Redesigning a minibinder against a LAGLIDADG domain protein

The target is a homing endonuclease LAGLIDADG domain-containing protein from a Chloroflexota bacterium.

Target sequence: MASSAVDVSAVGTSLWPWLTERRRRQFEAAVGAICPFELDVDEDDSKWWAAGLFDAEGSVSLSSHRTHQGYFIGEAAVTQGSPGGLPTELTRFQEAIGGAGRIYGPFVQKAARLSIYRWKAHRLQDLCALAGVLRPRLSATKGERLDGALAVLSAQPRLPRGNPAWGAYKTHCINGHEYATARIRRYVSRGANTPARDSHQCLECMRERARARRWRIGDGAEDRPG

Starting binder: SNRGQVMALVGLAAGRAARTAADLENVVAFFENPDFVVPISLTVRTERDADGRPVRVVSARIVDVRDADGRPLPDVDRSEEIVYEPADAARRR

Modelled complex:
Amino acid sequence: MASSAVDVSAVGTSLWPWLTERRRRQFEAAVGAICPFELDVDEDDSKWWAAGLFDAEGSVSLSSHRTHQGYFIGEAAVTQGSPGGLPTELTRFQEAIGGAGRIYGPFVQKAARLSIYRWKAHRLQDLCALAGVLRPRLSATKGERLDGALAVLSAQPRLPRGNPAWGAYKTHCINGHEYATARIRRYVSRGANTPARDSHQCLECMRERARARRWRIGDGAEDRPG
Amino acid sequence: SNRGQVMALVGLAAGRAARTAADLENVVAFFENPDFVVPISLTVRTERDADGRPVRVVSARIVDVRDADGRPLPDVDRSEEIVYEPADAARRR
Repeated sequence: MASSAVDVSAVGTSLWPWLTERRRRQFEAAVGAICPFELDVDEDDSKWWAAGLFDAEGSVSLSSHRTHQGYFIGEAAVTQGSPGGLPTELTRFQEAIGGAGRIYGPFVQKAARLSIYRWKAHRLQDLCALAGVLRPRLSATKGERLDGALAVLSAQPRLPRGNPAWGAYKTHCINGHEYATARIRRYVSRGANTPARDSHQCLECMRERARARRWRIGDGAEDRPG
Repeated sequence: SNRGQVMALVGLAAGRAARTAADLENVVAFFENPDFVVPISLTVRTERDADGRPVRVVSARIVDVRDADGRPLPDVDRSEEIVYEPADAARRR
């Protein structure tokens, strides 16, 4: 039952390069013919296709850094399931945005045959590359979410690994005790090949580890030096 | 997923609508024709030029109506409208 405005052959030819294998098989079964293989892919078409995919499946999130509150970690992601191998949707998406980000997986589901793959971008550079391609093409909701995340991430100071001040910006220990209220021993630490840096030792964490050690060892157990 | 594939093709067609209106009609026909693809319903709102041809996709609404076995699905939490832009003030004239 074709609409009066559309030729079945024209539909297949127009969409074929962008169909998954499953959709190609459905189309071929419905029309009773083998459709032509993919010839050319327009780069602008790829960008619009990728924006549509991100509108539907994409996520953008900000989270507070675990130990350095006031600093944010951004993530953009697209997740796809696949019964066998890397989904073409993710490789096409990554190519459309200039190769930015990374594809992770497979993550095996308990059902055994379905694997999960995720494209992710964490670094500001990759999020900017994503936005440079997709932002003009995204829906209002997704586009505003991406804008908001980039505004936060681009405004915060950059603290590369190895920065001597990194430890001084800590607000919480790795177990979540707030340094402003917890008992903290402050000291200067030095490595053989690194400059001296301010460091923090959370005394509450030390007390908890000592208590847990005594419980595991039983009566009268005492902390042992590490 | 069905939703991701539908919206990727809608996105493709939205980009092409500035060049050719036929591609949007092809995407709608592909997903609404029960001979090709089940189980979804797709409604696309467009801005049109003076000749009635679509030139921009305004929104797309996807409703999963049946599962792969043809059974009806609950529709309330499955429908979604994706809006590309607020109404263009320049086009209200």

Every structure and every effect described here comes from computational prediction, not measurement.

Is the variant with binder substitutions Asn2Ile and Phe36Lys stronger or weaker than the starting design? It is predicted to be far weaker, so the starting design remains the running best. Asn2, in the binder's first helix, hydrogen-bonds to target Arg23, while Phe36, in its second strand, rests against target Phe27 and Ala30. An isoleucine side chain cannot make that bond, and lysine brings charge to a nonpolar contact. Either could matter, but the variant cannot be placed reliably on the target.

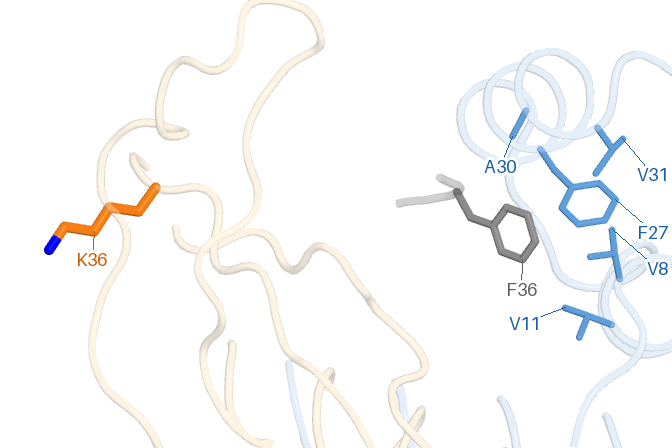
Phe36Lys is shown with target Phe27, Ala30 and Val31, the old side chain in gray, the new one in orange and target residues in blue. Throughout, dashed lines are the polar contacts of just the one model drawn; the discussion ignores those that don't recur across predictions.

Would you keep or drop a variant with Asn2Ile, Gly15Trp, Arg16Leu and Asn26Gly? Drop it; predicted binding suffers badly, and no dependable complex emerges. In the binder's helix, Arg16 forms a salt bridge with target Asp45 and a hydrogen bond to the backbone of target Ser14. Leucine can do neither. Tryptophan may also crowd target Trp48, which Gly15 only grazes, and the other substitutions remove side chains that meet target Arg23 and Val11.

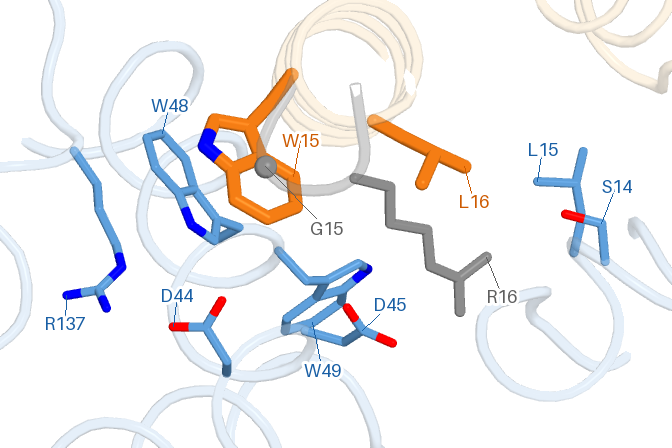
Arg16Leu and Gly15Trp are shown with target Ser14, Asp45 and Trp48.

If you ordered the variant with Gly11Ala and Arg16Leu, should you expect better or worse binding than the running best? Worse; predicted binding drops, and the binder's position becomes uncertain. The charge that pairs with target Asp45 is again removed. Binder Gly11 lies lightly against target Trp48, Trp49 and Gly52, where even an added methyl group might be awkward, though the two effects cannot be separated.

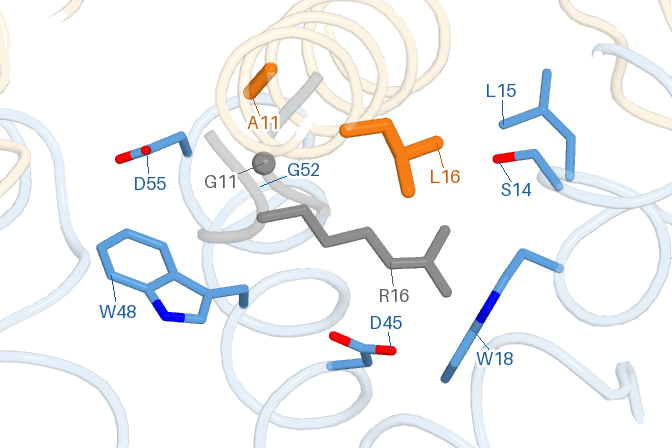
Arg16Leu and Gly11Ala are shown with target Asp45, Trp48 and Gly52.

Does Arg19Glu reduce binding to the target? Yes, it greatly reduces predicted binding. Arg19, in the binder's helix, forms salt bridges with both Asp44 and Asp45 of the target. The variant has no trustworthy bound structure, but this single substitution invites a simple inference: a negative side chain facing two aspartates turns attraction into repulsion.

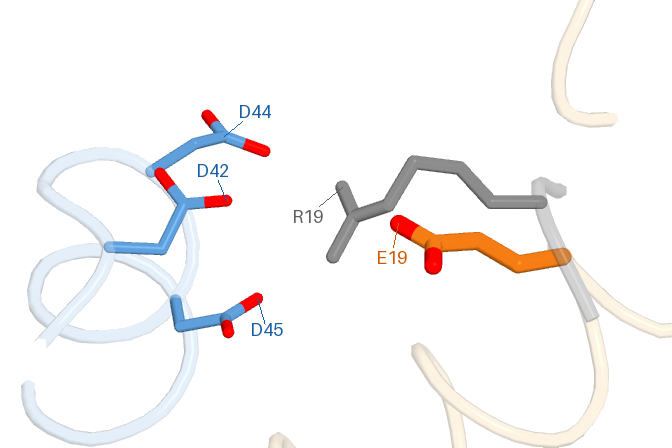
Arg19Glu is shown with target Asp42, Asp44 and Asp45.

Would swapping the running best for the Phe30Met variant improve our binder? No, the prediction is a large setback. Phe30, in the binder's first strand, sits against a nonpolar patch of target Val11, Leu15, Leu19 and Phe27. Methionine is also nonpolar, though flexible and without a ring, yet the variant finds no convincing placement. The old contacts alone do not explain so large a loss.

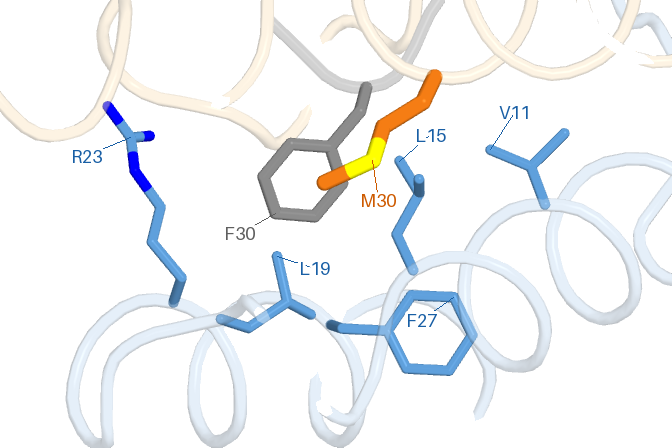
Phe30Met is shown with target Val11, Leu15, Leu19 and Phe27.

Is the Phe30His variant a stronger or weaker binder than the running best? Stronger, by prediction, and it becomes the running best. Surprisingly, His30 keeps no steady hold on the nonpolar patch. The binder shifts, its Asn26 leaving target Val11 and its Phe36 leaving target Phe27 and Ala30, while its Arg19 gains a salt bridge to target Asp42. The benefit may come from this repositioning. Merely removing phenylalanine cannot be the reason, since methionine does that too.

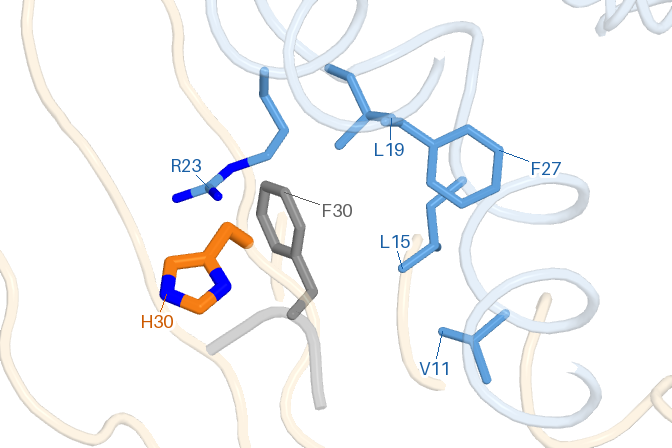
Phe30His is shown with target Leu15, Leu19, Arg23 and Phe27.

Would you keep or drop a variant adding Met7Tyr, Leu12Phe, Ala29Ser and Glu32Val? Either way; predicted binding hardly moves, and the running best stays. In the binder's helix, Tyr7 lies against target Ala56 as methionine does. Phe12 keeps leucine's contact with target Asp45 but trades Trp49 for Ser14, Trp18 and Leu39. In the first strand, position 29 stays out of steady contact, and Val32 exchanges a salt bridge with target Arg23 for packing against Phe27. The binder shifts, bringing its Pro34 against Arg23, and the gains and losses may cancel.

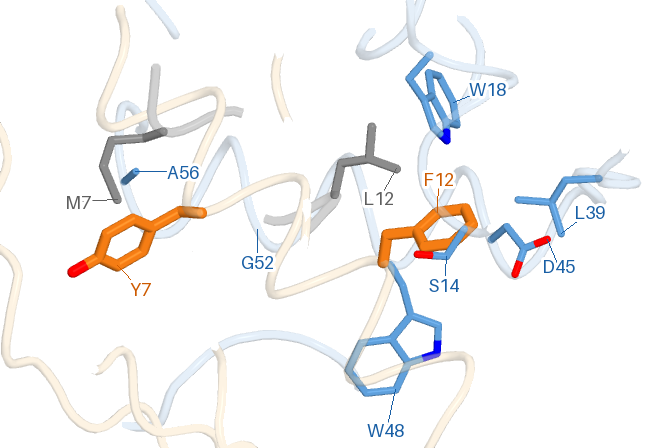
Leu12Phe and Met7Tyr are shown with target Trp18, Leu39, Asp45 and Ala56.

Suppose you could order a variant with Ser1Gly, Arg16Glu, Glu32Ala and Ala90Leu: would it bind better or worse than the running best? Far worse, the prediction says, with no reliable bound arrangement. Binder Ser1 loses the hydroxyl that bonds to target Glu57, and Glu32 loses the charge that pairs with target Arg23. Ala90, in a loop, only brushes target Arg135. Reversing the charge of Arg16 beside target Asp45 is a plausible cause, but is not tested alone.

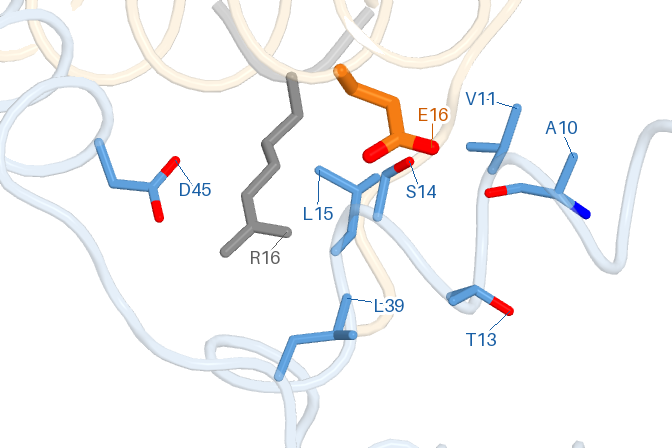
Arg16Glu is shown with target Ser14, Leu39 and Asp45.

Does combining Gln5Glu, His30Arg, Val38Pro and Ile62Val reduce binding? Yes, predicted binding falls sharply, leaving the new contacts unknown. In the running best, binder Gln5 hydrogen-bonds to target Glu89, which a glutamate could repel. The other three positions lie in strands and make no lasting target contact, although proline could disturb the fold by removing a backbone hydrogen-bond donor.

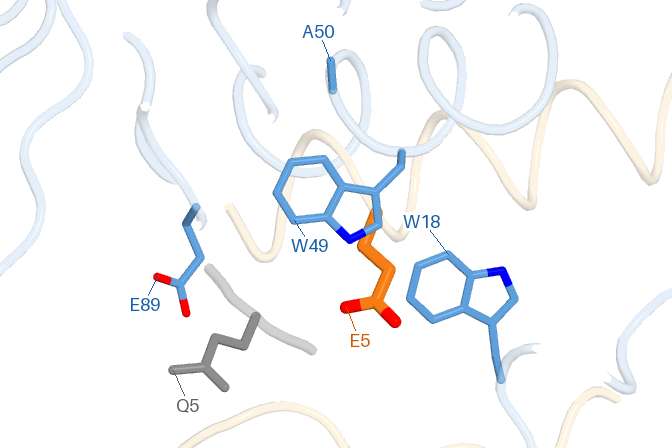
Gln5Glu is shown with target Trp18, Trp49 and Glu89.

Would swapping the running best for the variant with Val28Glu and Pro39Asp improve our binder? Yes, it is a predicted improvement, and both substitutions join His30 in the running best. These positions, in the binder's first and second strands, have no steady contact with the target before or after. The binder settles differently, but the contacts do not explain the gain or show which substitution is responsible.

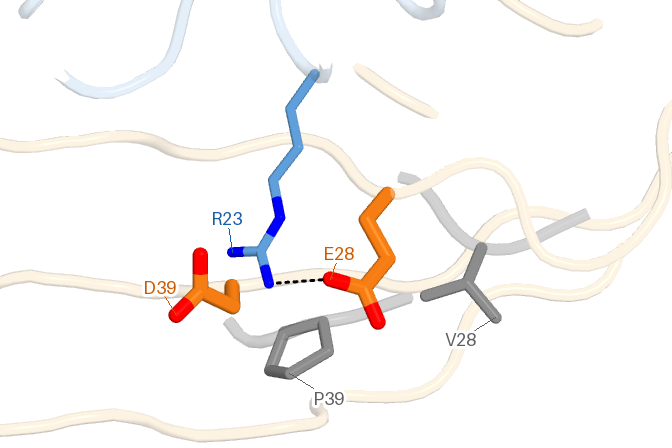
Val28Glu and Pro39Asp are shown with target Arg23.

Is a variant with Gln5Tyr, Glu28Pro, Pro34Gly and Glu85Tyr stronger or weaker than the running best? Neither; it is predicted to be about on par and is not carried forward. Binder Tyr5 loses the hydrogen bond to target Glu89, while positions 28 and 34 still make no regular contact. Loop position 85 gives up a faint touch on target Pro136, which binder Ala89 meets as the binder moves. The bond to Glu89 therefore seems dispensable, at least in this combination.

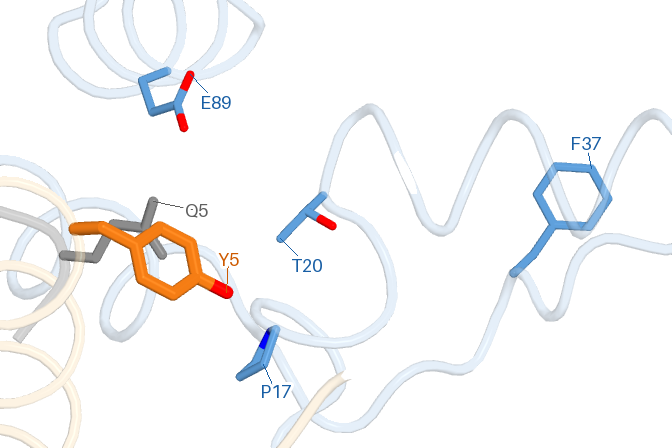
Gln5Tyr is shown with target Thr20, Phe37 and Glu89.

Would you keep or drop the variant with Gly15Arg and Tyr84Gly? Drop it; modelled binding suffers heavily, and its placement is unresolved. Both binder positions adjoin target Trp48: Gly15 skims it from the helix, and Tyr84 leans on it from the fourth strand. One substitution adds bulk where there may be little room, and the other removes an aromatic partner. Either could spoil the fit around the tryptophan.

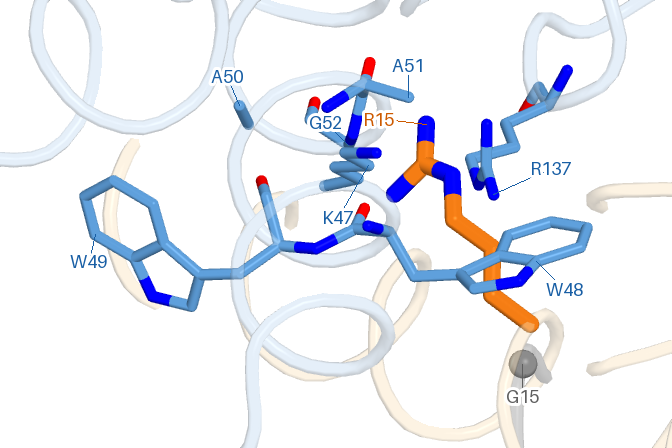
Gly15Arg is shown with target Lys47, Trp48 and Arg137.

Before ordering a variant with Gly15Ala and Ala87Met, would you expect it to bind better or worse than the running best? Much worse, according to the prediction, which yields no dependable complex. Alanine usually suits a helix better than glycine, so any harm at binder position 15 might reflect tight space beside target Trp48. However, loop residue Ala87 sits against target Pro136, and the longer methionine could equally be at fault.

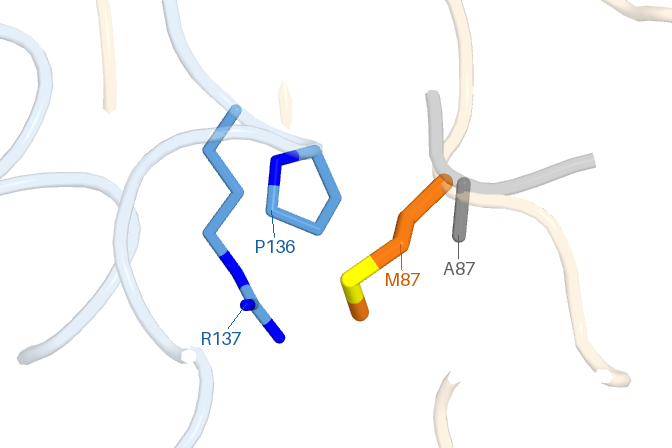
Ala87Met is shown with target Pro136 and Arg137.

Do Leu9Ile and Arg16Met together reduce binding? Yes, computed binding is greatly reduced, with no clear docking position. Binder Leu9 contacts target Pro36, and isoleucine, branched nearer the backbone, may fit the helix less well. Methionine keeps much of Arg16's length but cannot form its salt bridge with target Asp45, another hint that charge matters there.

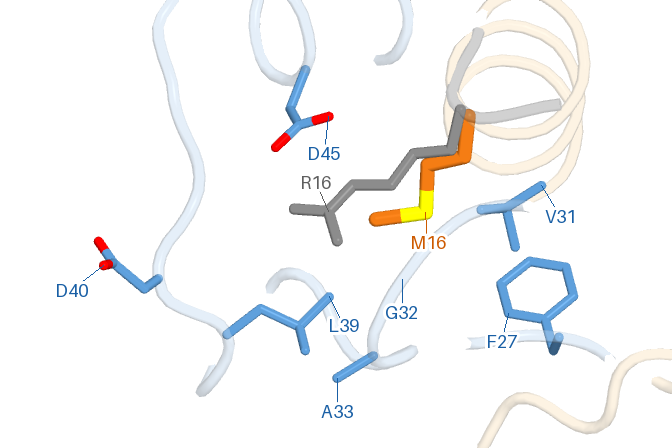
Arg16Met is shown with target Leu39, Asp40 and Asp45.

Would swapping in Gln5Arg, Ala22Asp, Asn26Arg and Glu85Thr improve on the running best? Yes, predicted binding improves, and all four are carried forward. Binder Arg5 still lies against target Glu89, but a salt bridge replaces glutamine's hydrogen bond. In the binder's loops, positions 22 and 26 remain without steady contact, while Thr85 lightly touches target Arg135, Leu138 and Ala140 as well as Pro136. The new charge pair is an appealing explanation, though the binder also shifts and no variant isolates Arg5.

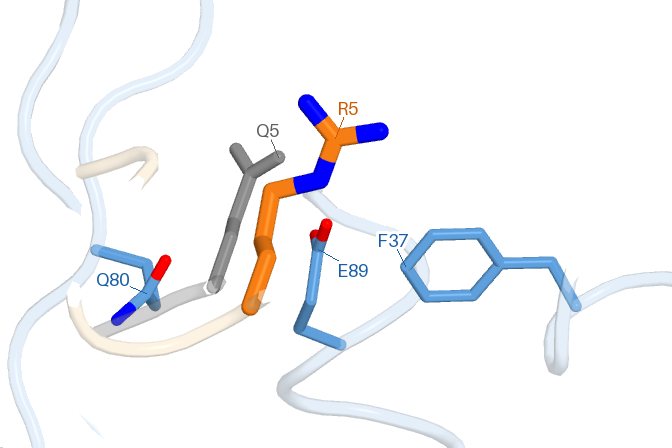
Gln5Arg is shown with target Phe37, Gln80 and Glu89.

Is a variant with Arg3Gln, Gly15Arg, Arg19His and Arg92Tyr stronger or weaker than the running best? Far weaker in the prediction, and it cannot be positioned with confidence. Binder Arg3 bonds to the backbone of target Ala56 and pairs with Glu57, while binder Arg19 pairs with target Asp44 and Asp45. Glutamine and mostly neutral histidine would be poor replacements in those salt bridges. Position 15 again gains bulk beside target Trp48, whereas loop residue Arg92 has no steady contact to lose.

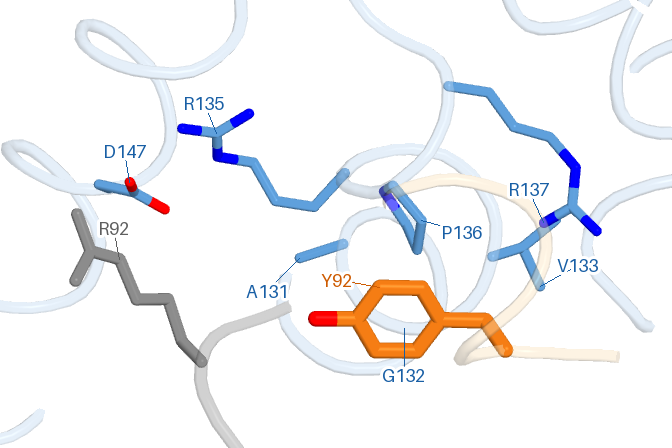
Arg92Tyr is shown with target Arg135, Pro136 and Arg137.

Would you keep or drop the variant with Leu9Gln and Arg19Lys? Either way; predicted binding is about the same, and the running best is unchanged. Binder position 9 now only grazes target Trp49, whether as leucine or glutamine. Although the binder shifts and arginine's packing against target Asp44 is lost, Lys19 keeps the salt bridges to Asp44 and Asp45. Set beside Arg19Glu, this suggests that positive charge matters more here than exact shape.

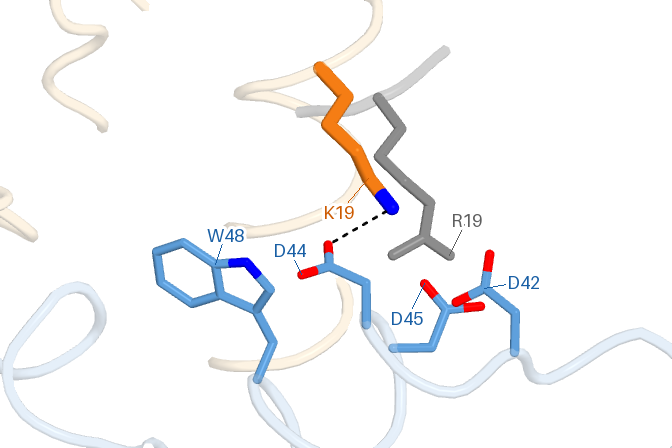
Arg19Lys is shown with target Asp42, Asp44 and Asp45.

If you ordered a variant with Ala8Thr, Leu9Arg, Arg16Ile and Arg91Phe, would it bind better or worse than the running best? Worse; predicted binding drops steeply, and no credible bound structure remains. Binder Ala8 nestles against target Trp49 and Leu53, where threonine may be too large or polar, and isoleucine cannot replace Arg16's salt bridge to target Asp45. Position 9 has little contact to lose and loop position 91 none that is steady, but their new side chains could still contribute.

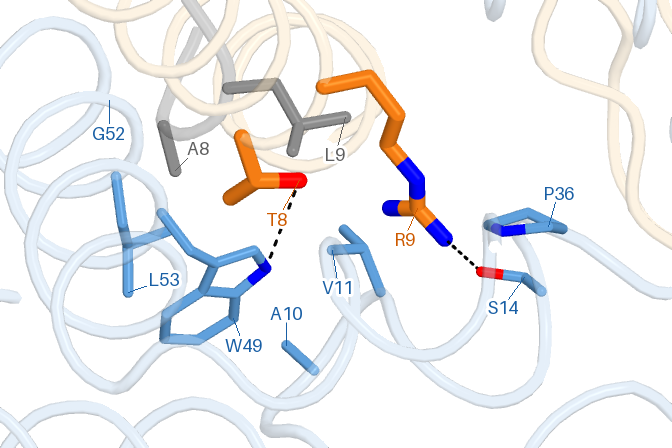
Ala8Thr and Leu9Arg are shown with target Pro36, Trp49 and Leu53.

The overall best design carries Gln5Arg, Ala22Asp, Asn26Arg, Val28Glu, Phe30His, Pro39Asp and Glu85Thr. It is predicted to bind far better than the starting design, with a confidently modelled interface.

Final binder: SNRGRVMALVGLAAGRAARTADDLERVEAHFENPDFVVDISLTVRTERDADGRPVRVVSARIVDVRDADGRPLPDVDRSEEIVYTPADAARRR

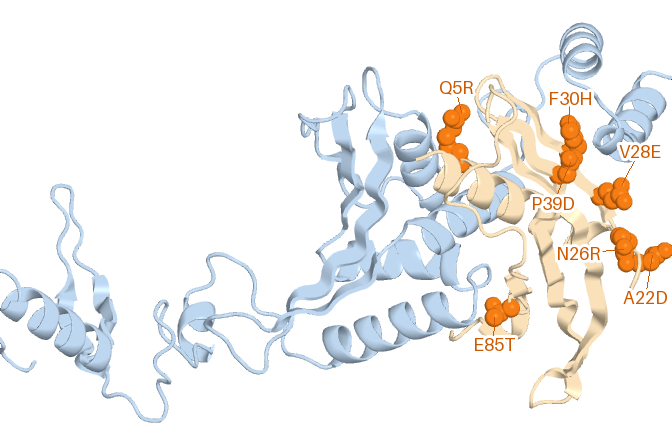
The whole final complex is shown with the target in pale blue, the binder in pale orange and side chains that differ from the start as orange spheres.

Against this target, the predictions favor a binder helix that offers positive side chains to acidic residues: Arg3 to target Glu57, Arg5 to Glu89, Arg16 to Asp45, and Arg19 to Asp44 and Asp45. The evidence is clearest at position 19, where lysine is tolerated and glutamate alone is very damaging. Every variant replacing Arg16 also fares worse, though each carries other substitutions.

Between these charges, the favored design fits closely. Binder Gly4 bonds through its backbone to target Glu57, Met7 meets Ala56, small Ala8 meets Trp49 and Leu53, and Leu12 meets Asp45 and Trp49. Aromatic replacements at positions 7 and 12 are tolerated in one combination. From the fourth strand, binder Tyr84 supplies an aromatic partner for target Trp48.

The predictions also favor histidine over phenylalanine or methionine at binder position 30, and the pairing of Glu28 with Asp39, although none of these favored residues makes a steady contact. They argue against removing or reversing the helix's positive charges and, less certainly because the substitutions come in groups, against enlarging Ala8, Gly11 or Gly15 or stripping the ring from Tyr84.